# Redesigning a nanobody against an Amycolatopsis DUF4279 domain-containing protein

Target: MGEIDYRTQGSWAKVSLRVPLGALSLEQVERIVGRPTDLDGRGRPSDHWWIVDFYGKEGESLERQLDLLAEMICTYREGLIEVGRQADGINVFIGWEPRRGQDSVGFDANLISSLAEIGGRIILDIMTDDCDHDCESIS

Starting nanobody, numbered sequentially: QVQLQESGGGLVQPGGSLRLSCAASGDYVYFDRMGWYRQSPGKQRELVATIFDVGHRRHVYSVKGRFTISRENAKNAWYLQMNSLKPEDTGVYYCHALGFDNRHSWGQGTQVTVSS

Every structure and every effect on binding here is a computer prediction, not a measurement.

## Candidate 1: Tyr30Ala, Phe100Gly

Put simply, Tyr30Ala with Phe100Gly is predicted to make the nanobody stick less tightly. In CDR1, Tyr30 lies against target Asp40, Ser46, His48 and Trp49, while Phe100 in CDR3 covers target Arg18, Trp49 and Ile51. Both small replacements only graze the surface, so lost packing is a likely cause. The starting design remains the template.

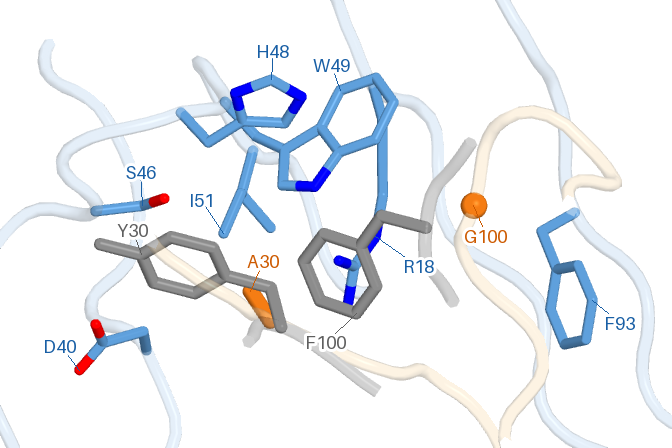
Tyr30Ala and Phe100Gly near target Arg18 and Trp49, with old side chains gray, new ones orange and target residues blue. In every panel, a dashed line is a polar contact in that particular model; a bond that most other predictions lack is treated as absent in the text.

## Candidate 2: Gly55Ile, Leu98Trp

For the Gly55Ile and Leu98Trp variant, predicted binding deteriorates sharply. Ile55 in CDR2 reaches target Tyr55, and Trp98 in CDR3 keeps leucine's partners, target Phe93 and Asp125. However, the nanobody shifts and its Tyr30 loses several contacts, suggesting that the added bulk fits poorly.

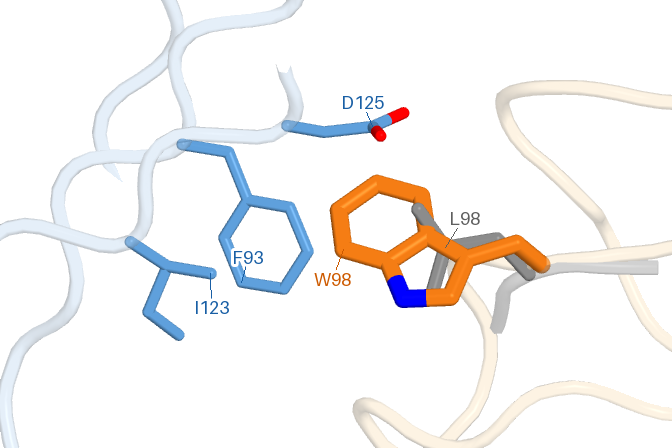
Leu98Trp beside target Phe93, Ile123 and Asp125.

## Candidate 3: Asp32Gly, Phe100Glu

With Asp32Gly and Phe100Glu in place, the target is expected to be engaged far worse than by the template. Glycine removes CDR1's salt bridges to target Lys14 and Arg18. Glu100 hydrogen-bonds to target Ser46 but brings its negative charge close to target Asp40. Repulsion may therefore compound the lost attraction.

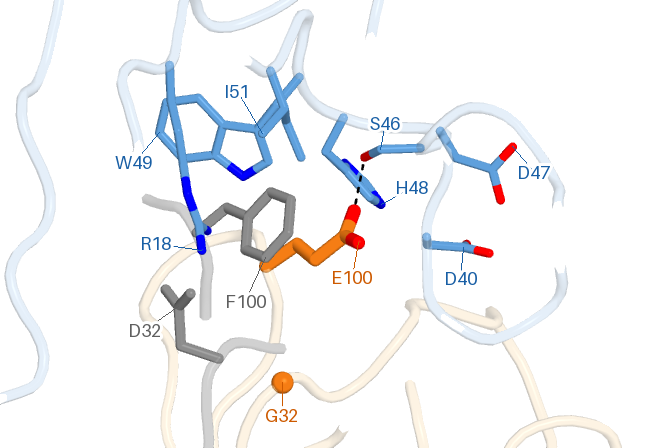
Phe100Glu and Asp32Gly near target Arg18, Asp40 and Trp49.

## Candidate 4: Asp32Gln, Arg58Tyr

The Asp32Gln and Arg58Tyr variant is predicted to bind about as well. Gln32 trades two salt bridges for a hydrogen bond to target Arg18. In CDR2, Tyr58 loses arginine's salt bridge to target Glu97, but still rests on Glu97 and Met127 and bonds to the target's Thr128 backbone. Neutral contacts apparently suffice in this pairing, though the template stays unchanged.

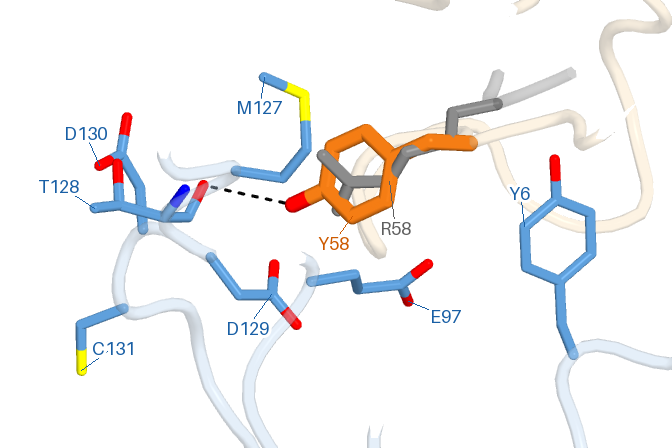
Arg58Tyr beside target Glu97, Met127 and Thr128.

## Candidate 5: Asp32Tyr, Arg58Lys

The modelled interface for Asp32Tyr with Arg58Lys is likely worse than the template's. Tyr32 meets target Phe93 and Asp125 but has no polar bond to target Lys14 or Arg18. Lys58 preserves the salt bridge to target Glu97 while losing target Cys131 and the Asp129 backbone. Either loss could matter.

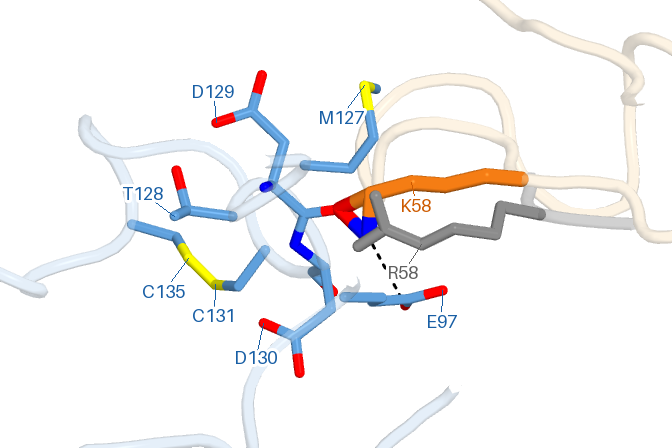
Arg58Lys near target Glu97, Asp129 and Cys131.

## Candidate 6: Asp27Phe, Phe100Asn

Let's talk about Asp27Phe with Phe100Asn. The pair badly hurts predicted binding. Asp27 in CDR1 only brushes target His48, and phenylalanine finds no steady partner. Asn100 hydrogen-bonds to target Trp49 but leaves target Arg18 and Ile51, probably a poor trade for the ring's broad contact.

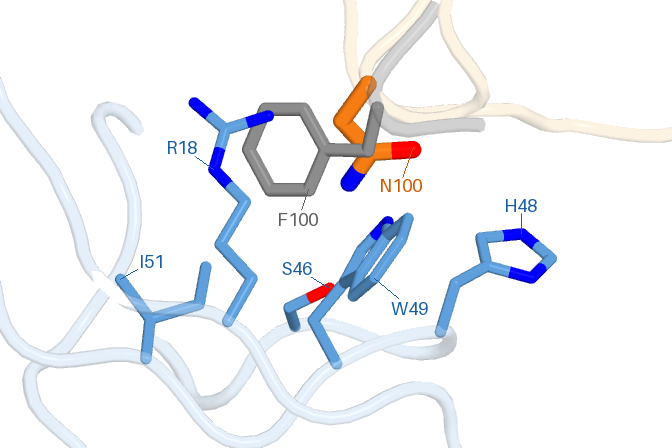
Phe100Asn beside target Arg18, Trp49 and Ile51.

## Candidate 7: Val29Glu, Gly55Pro

Put simply, Val29Glu with Gly55Pro is expected to leave the nanobody sticking much as before. Position 29 in CDR1 exchanges a backbone bond to target Arg42 for hydrogen bonds to target Ser46 and His48, and Pro55 touches target Cys135. The binder's Tyr30 loses those same Ser46 and His48 partners, so gains and losses may cancel. Neither replacement is kept.

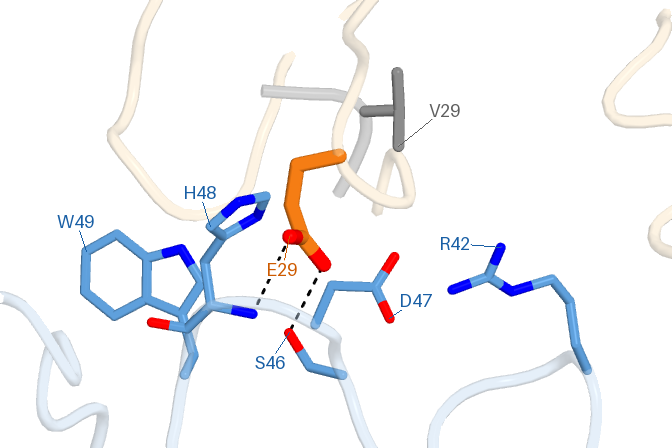
Val29Glu near target Arg42, Ser46 and His48.

## Candidate 8: Tyr30Arg, Asp53Tyr, Asp101Gln

For Tyr30Arg, Asp53Tyr and Asp101Gln together, computed binding falls steeply. In the template, Tyr30 lies along the target loop around Ser46, Asp53 in CDR2 pairs with target Lys14, and Asp101 in CDR3 touches target Trp49. The variant cannot be placed reliably, so there are no new contacts to explain the drop.

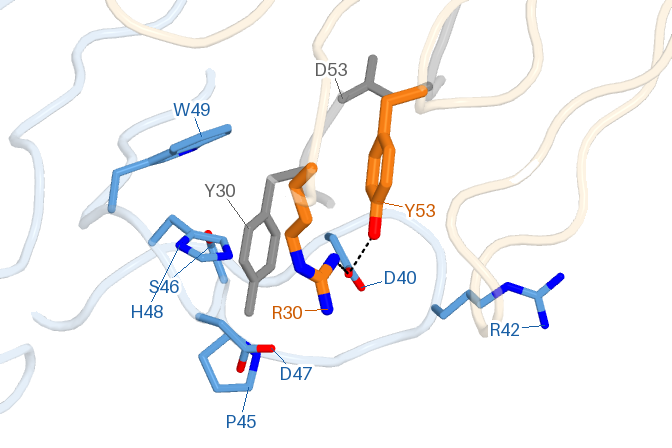
Tyr30Arg and Asp53Tyr with target Asp40, Ser46 and Trp49.

## Candidate 9: Val29Gln, Phe100Gln

With Val29Gln and Phe100Gln in place, modelled engagement is worse than the template's. Gln29 loses the backbone bond to target Arg42 and only skims target His48. Gln100 retains target Arg18 and Trp49 but not Ile51, and the nanobody shifts. A flexible amide may cover this patch less well than a ring.

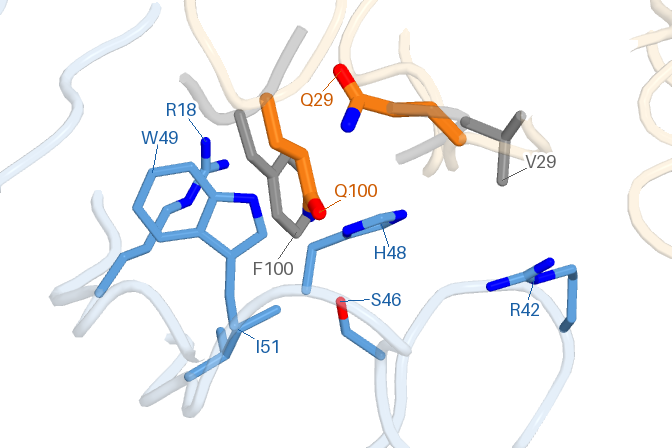
Phe100Gln and Val29Gln near target Arg18, Arg42 and Trp49.

## Candidate 10: Asp27Tyr, Leu98Phe

The Asp27Tyr and Leu98Phe variant is predicted to bind worse. Tyr27 gains a hydrogen bond to target His48, while Phe98 keeps target Phe93 but loses Asp125. The binder's Tyr30 also comes away from target Asp47, His48 and Trp49, which may outweigh the new bond.

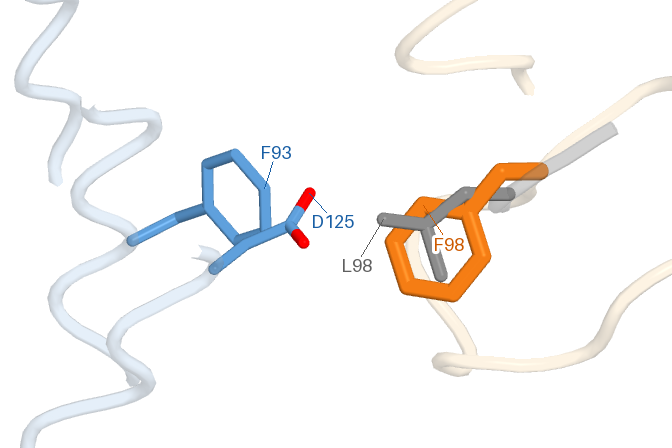
Leu98Phe beside target Phe93 and Asp125.

## Candidate 11: Asp32Asn, Phe52Asp

The computed interface for Asp32Asn with Phe52Asp is likely better than the template's. Asn32 gives up its salt bridges, hydrogen-bonding to target Arg18 and staying against Phe93. Asp52 in CDR2 keeps target Trp12 but loses Met127.

Elsewhere, the binder's Asp53 gains a salt bridge to target Arg18, its Ile51 meets target Glu136, and its Tyr61 bonds to the target's Cys131 backbone. Moving a negative charge from CDR1 to CDR2 may let the loops settle more favorably, though neither replacement can be credited alone. This candidate becomes the template.

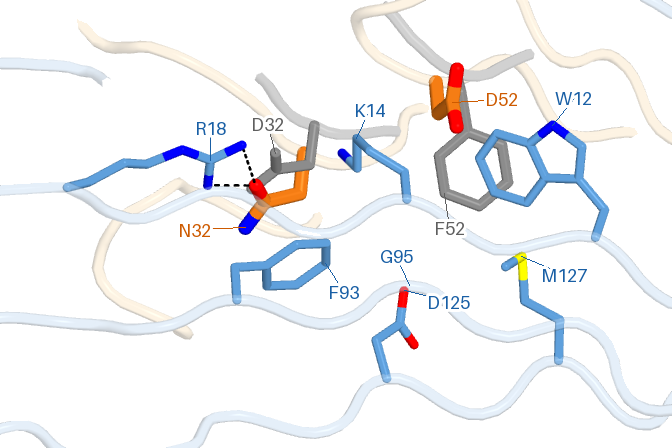
Asp32Asn and Phe52Asp near target Trp12, Lys14, Arg18 and Phe93.

## Candidate 12: Val54Trp, Arg57Gln, Arg58Tyr

Let's talk about Val54Trp, Arg57Gln and Arg58Tyr, all in CDR2. Together they greatly weaken predicted binding. Trp54 retains target Tyr55 but loses Trp12 and Lys14. Gln57 forfeits arginine's salt bridge and backbone pairing with target Asp134, and Tyr58 loses target Glu97. Removing two positive charges beside such an acidic surface plausibly contributes.

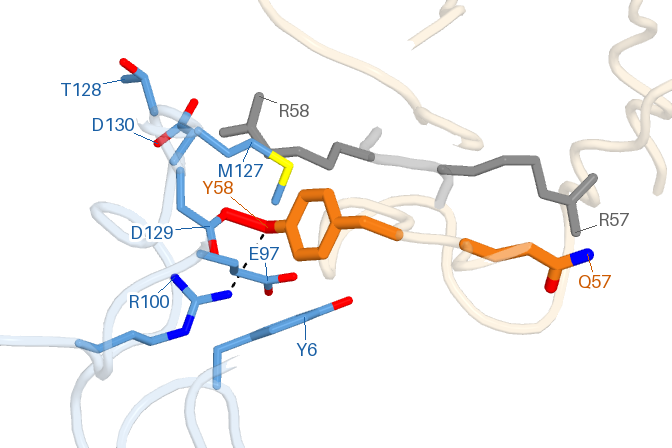
Arg58Tyr and Arg57Gln with target Glu97, Met127 and Asp129.

## Candidate 13: Asn32Met, Arg58Tyr

Put simply, Asn32Met with Arg58Tyr is predicted to make the nanobody stick far less tightly. Methionine cannot reproduce the side-chain hydrogen bond to target Arg18, nor tyrosine the salt bridge to target Glu97. No trustworthy arrangement of the complex emerges, so that explanation rests on chemistry alone.

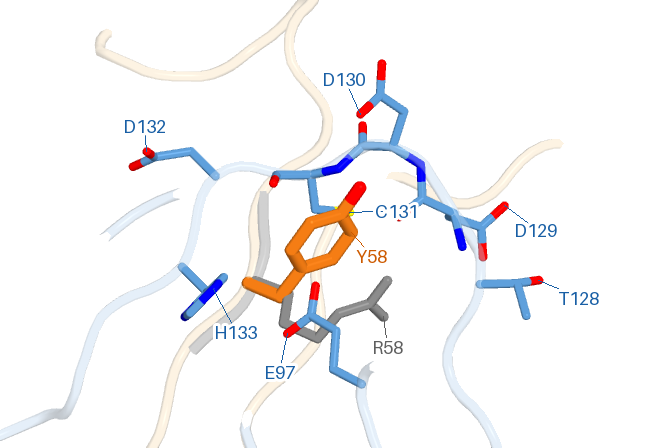
Arg58Tyr, laid onto the template's pose, near target Glu97, Asp129 and Cys131.

## Candidate 14: Tyr28Asp, Tyr30Asn, Phe100Tyr

For the Tyr28Asp, Tyr30Asn and Phe100Tyr variant, predicted binding improves. Asp28 in CDR1 stays against target His48 and adds a hydrogen bond to target Trp49. Asn30 covers less surface than tyrosine but hydrogen-bonds to target Asp40 and Ser46. Tyr100 holds target Arg18 and Trp49 and recovers target Ile51, a contact lost in candidate 11.

Short polar groups along the target loop, with a ring retained in CDR3, seem to suit this patch, although their separate effects are unknown. All three replacements enter the template.

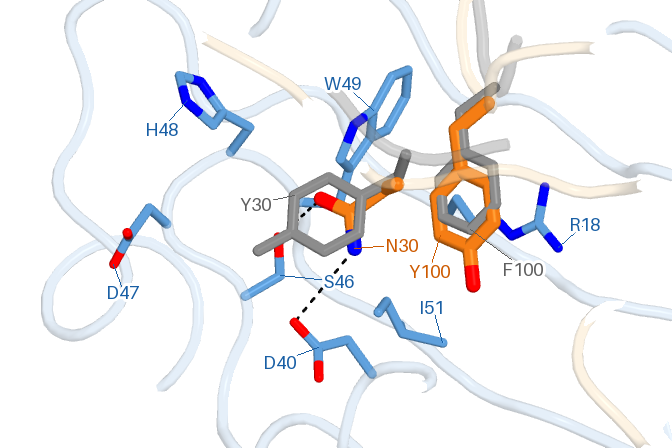
Tyr30Asn and Phe100Tyr beside target Asp40, Ser46, Trp49 and Ile51.

## Candidate 15: Asp52Glu, Leu98Met

With Asp52Glu and Leu98Met in place, the target is expected to be engaged about as well as by the template. The longer Glu52 reaches target Lys14 for a salt bridge, and Met98 touches target Asp125 as well as Phe93. The binder's His56 and Arg57 lose contacts with target Asp134 and Glu136 respectively, perhaps offsetting those gains. The template stands.

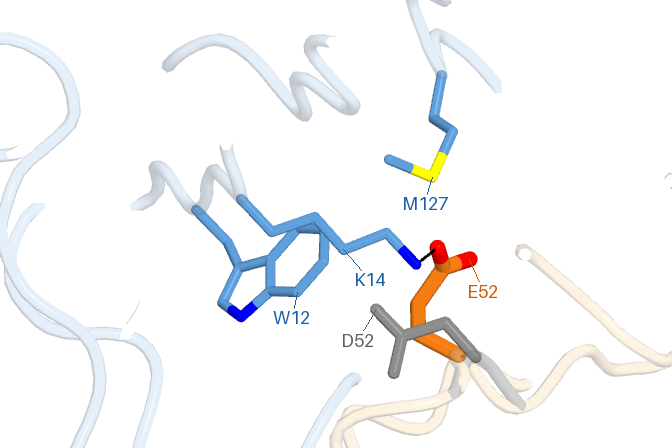
Asp52Glu near target Trp12, Lys14 and Met127.

## Candidate 16: Val54Leu, Tyr100Glu

The Val54Leu and Tyr100Glu variant is computed to bind far worse. Position 54 moves from target Trp12 and Tyr55 to target Asp40 and Ile51. Glu100 leaves target Arg18 and Ile51 for Pro20, Asn91 and Arg121, still touching Trp49. These changed partners suggest that the nanobody has slid into a poorer fit.

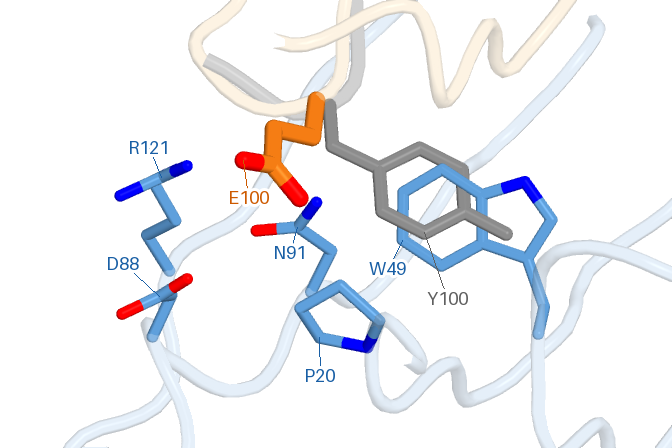
Tyr100Glu, with the old binder laid onto the new pose, near target Pro20, Trp49, Asn91 and Arg121.

## Candidate 17: Asp28Pro, Asp53Glu

The predicted interface for Asp28Pro with Asp53Glu is likely on a par with the template's. Pro28 loses the hydrogen bond to target Trp49, while the binder's Asp27 settles against target His48. Glu53 preserves the salt bridges to target Lys14 and Arg18, suggesting that either acid can serve. Neither replacement is carried forward.

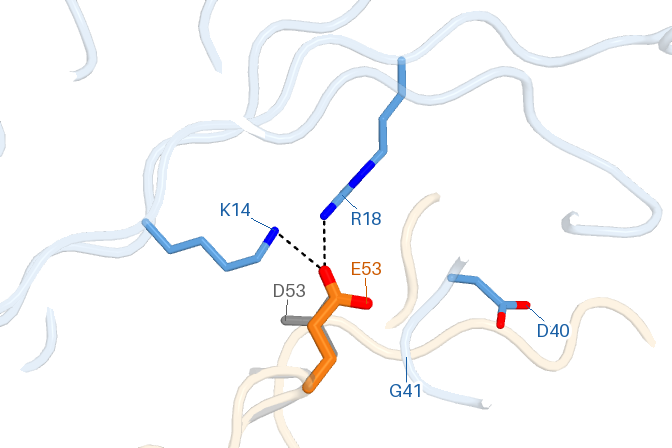
Asp53Glu beside target Lys14 and Arg18.

## Candidate 18: Asn32Met, Arg33Tyr, Val54Tyr

Let's talk about Asn32Met, Arg33Tyr and Val54Tyr. They severely hurt modelled binding. In CDR1, Met32 loses hydrogen bonds to target Lys14 and Arg18, and Tyr33 loses the salt bridge to target Asp125. Tyr54 leaves target Trp12 and Tyr55 for the target's Lys14, Gly41 and Asp53. The new contacts apparently cannot repay these losses.

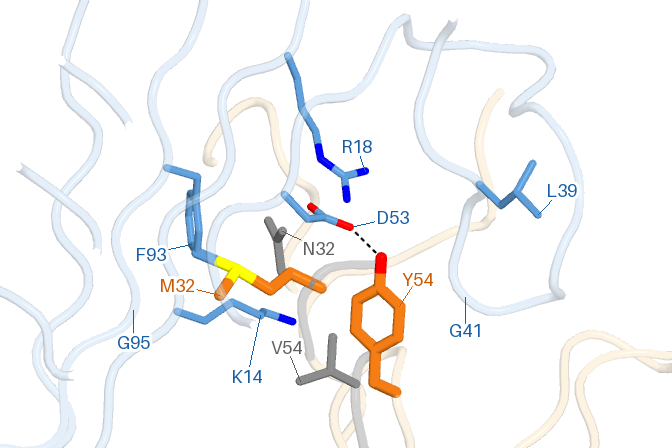
Val54Tyr and Asn32Met near target Lys14, Arg18, Asp53 and Phe93.

## What this target wants from a binder

The best design is candidate 14, predicted to bind far better than the start. It carries Tyr28Asp, Tyr30Asn, Asp32Asn, Phe52Asp and Phe100Tyr.

Final sequence: QVQLQESGGGLVQPGGSLRLSCAASGDDVNFNRMGWYRQSPGKQRELVATIDDVGHRRHVYSVKGRFTISRENAKNAWYLQMNSLKPEDTGVYYCHALGYDNRHSWGQGTQVTVSS

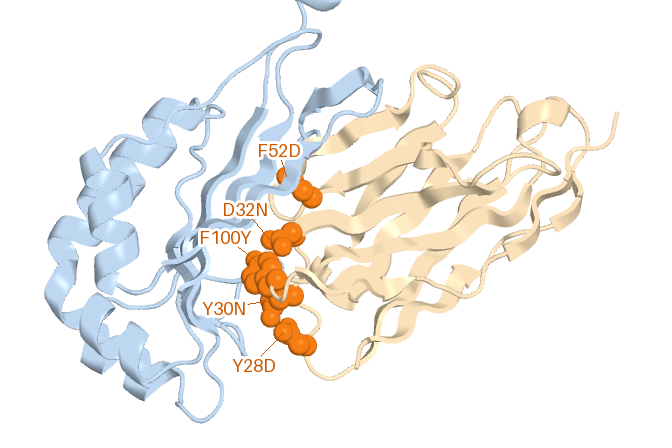
The final complex, with the target pale blue, the binder pale orange and side chains that differ from the start as orange spheres.

Because replacements come in groups, preferences at single positions are inferences. The predictions favor an aromatic ring at binder position 100, against target Arg18, Trp49 and Ile51. In CDR1 they favor short hydrogen-bonding side chains at 28, 30 and 32, with Arg33 paired to target Asp125.

In CDR2, they favor acids at 52 and 53 near target Lys14 and Arg18, and a compact valine at 54 against target Trp12 and Tyr55. The binder's Arg57 and Arg58 complement target Asp134 and Glu97, while its backbone at 55, 57 and 59 pairs with the target stretch from Asp132 to Glu136.

The predictions argue against removing the ring at 100, putting glycine, methionine or tyrosine at 32, enlarging Val54, or placing an aromatic at 98, where leucine or methionine appears to fit. Every candidate containing one of those disfavored replacements is predicted to bind worse.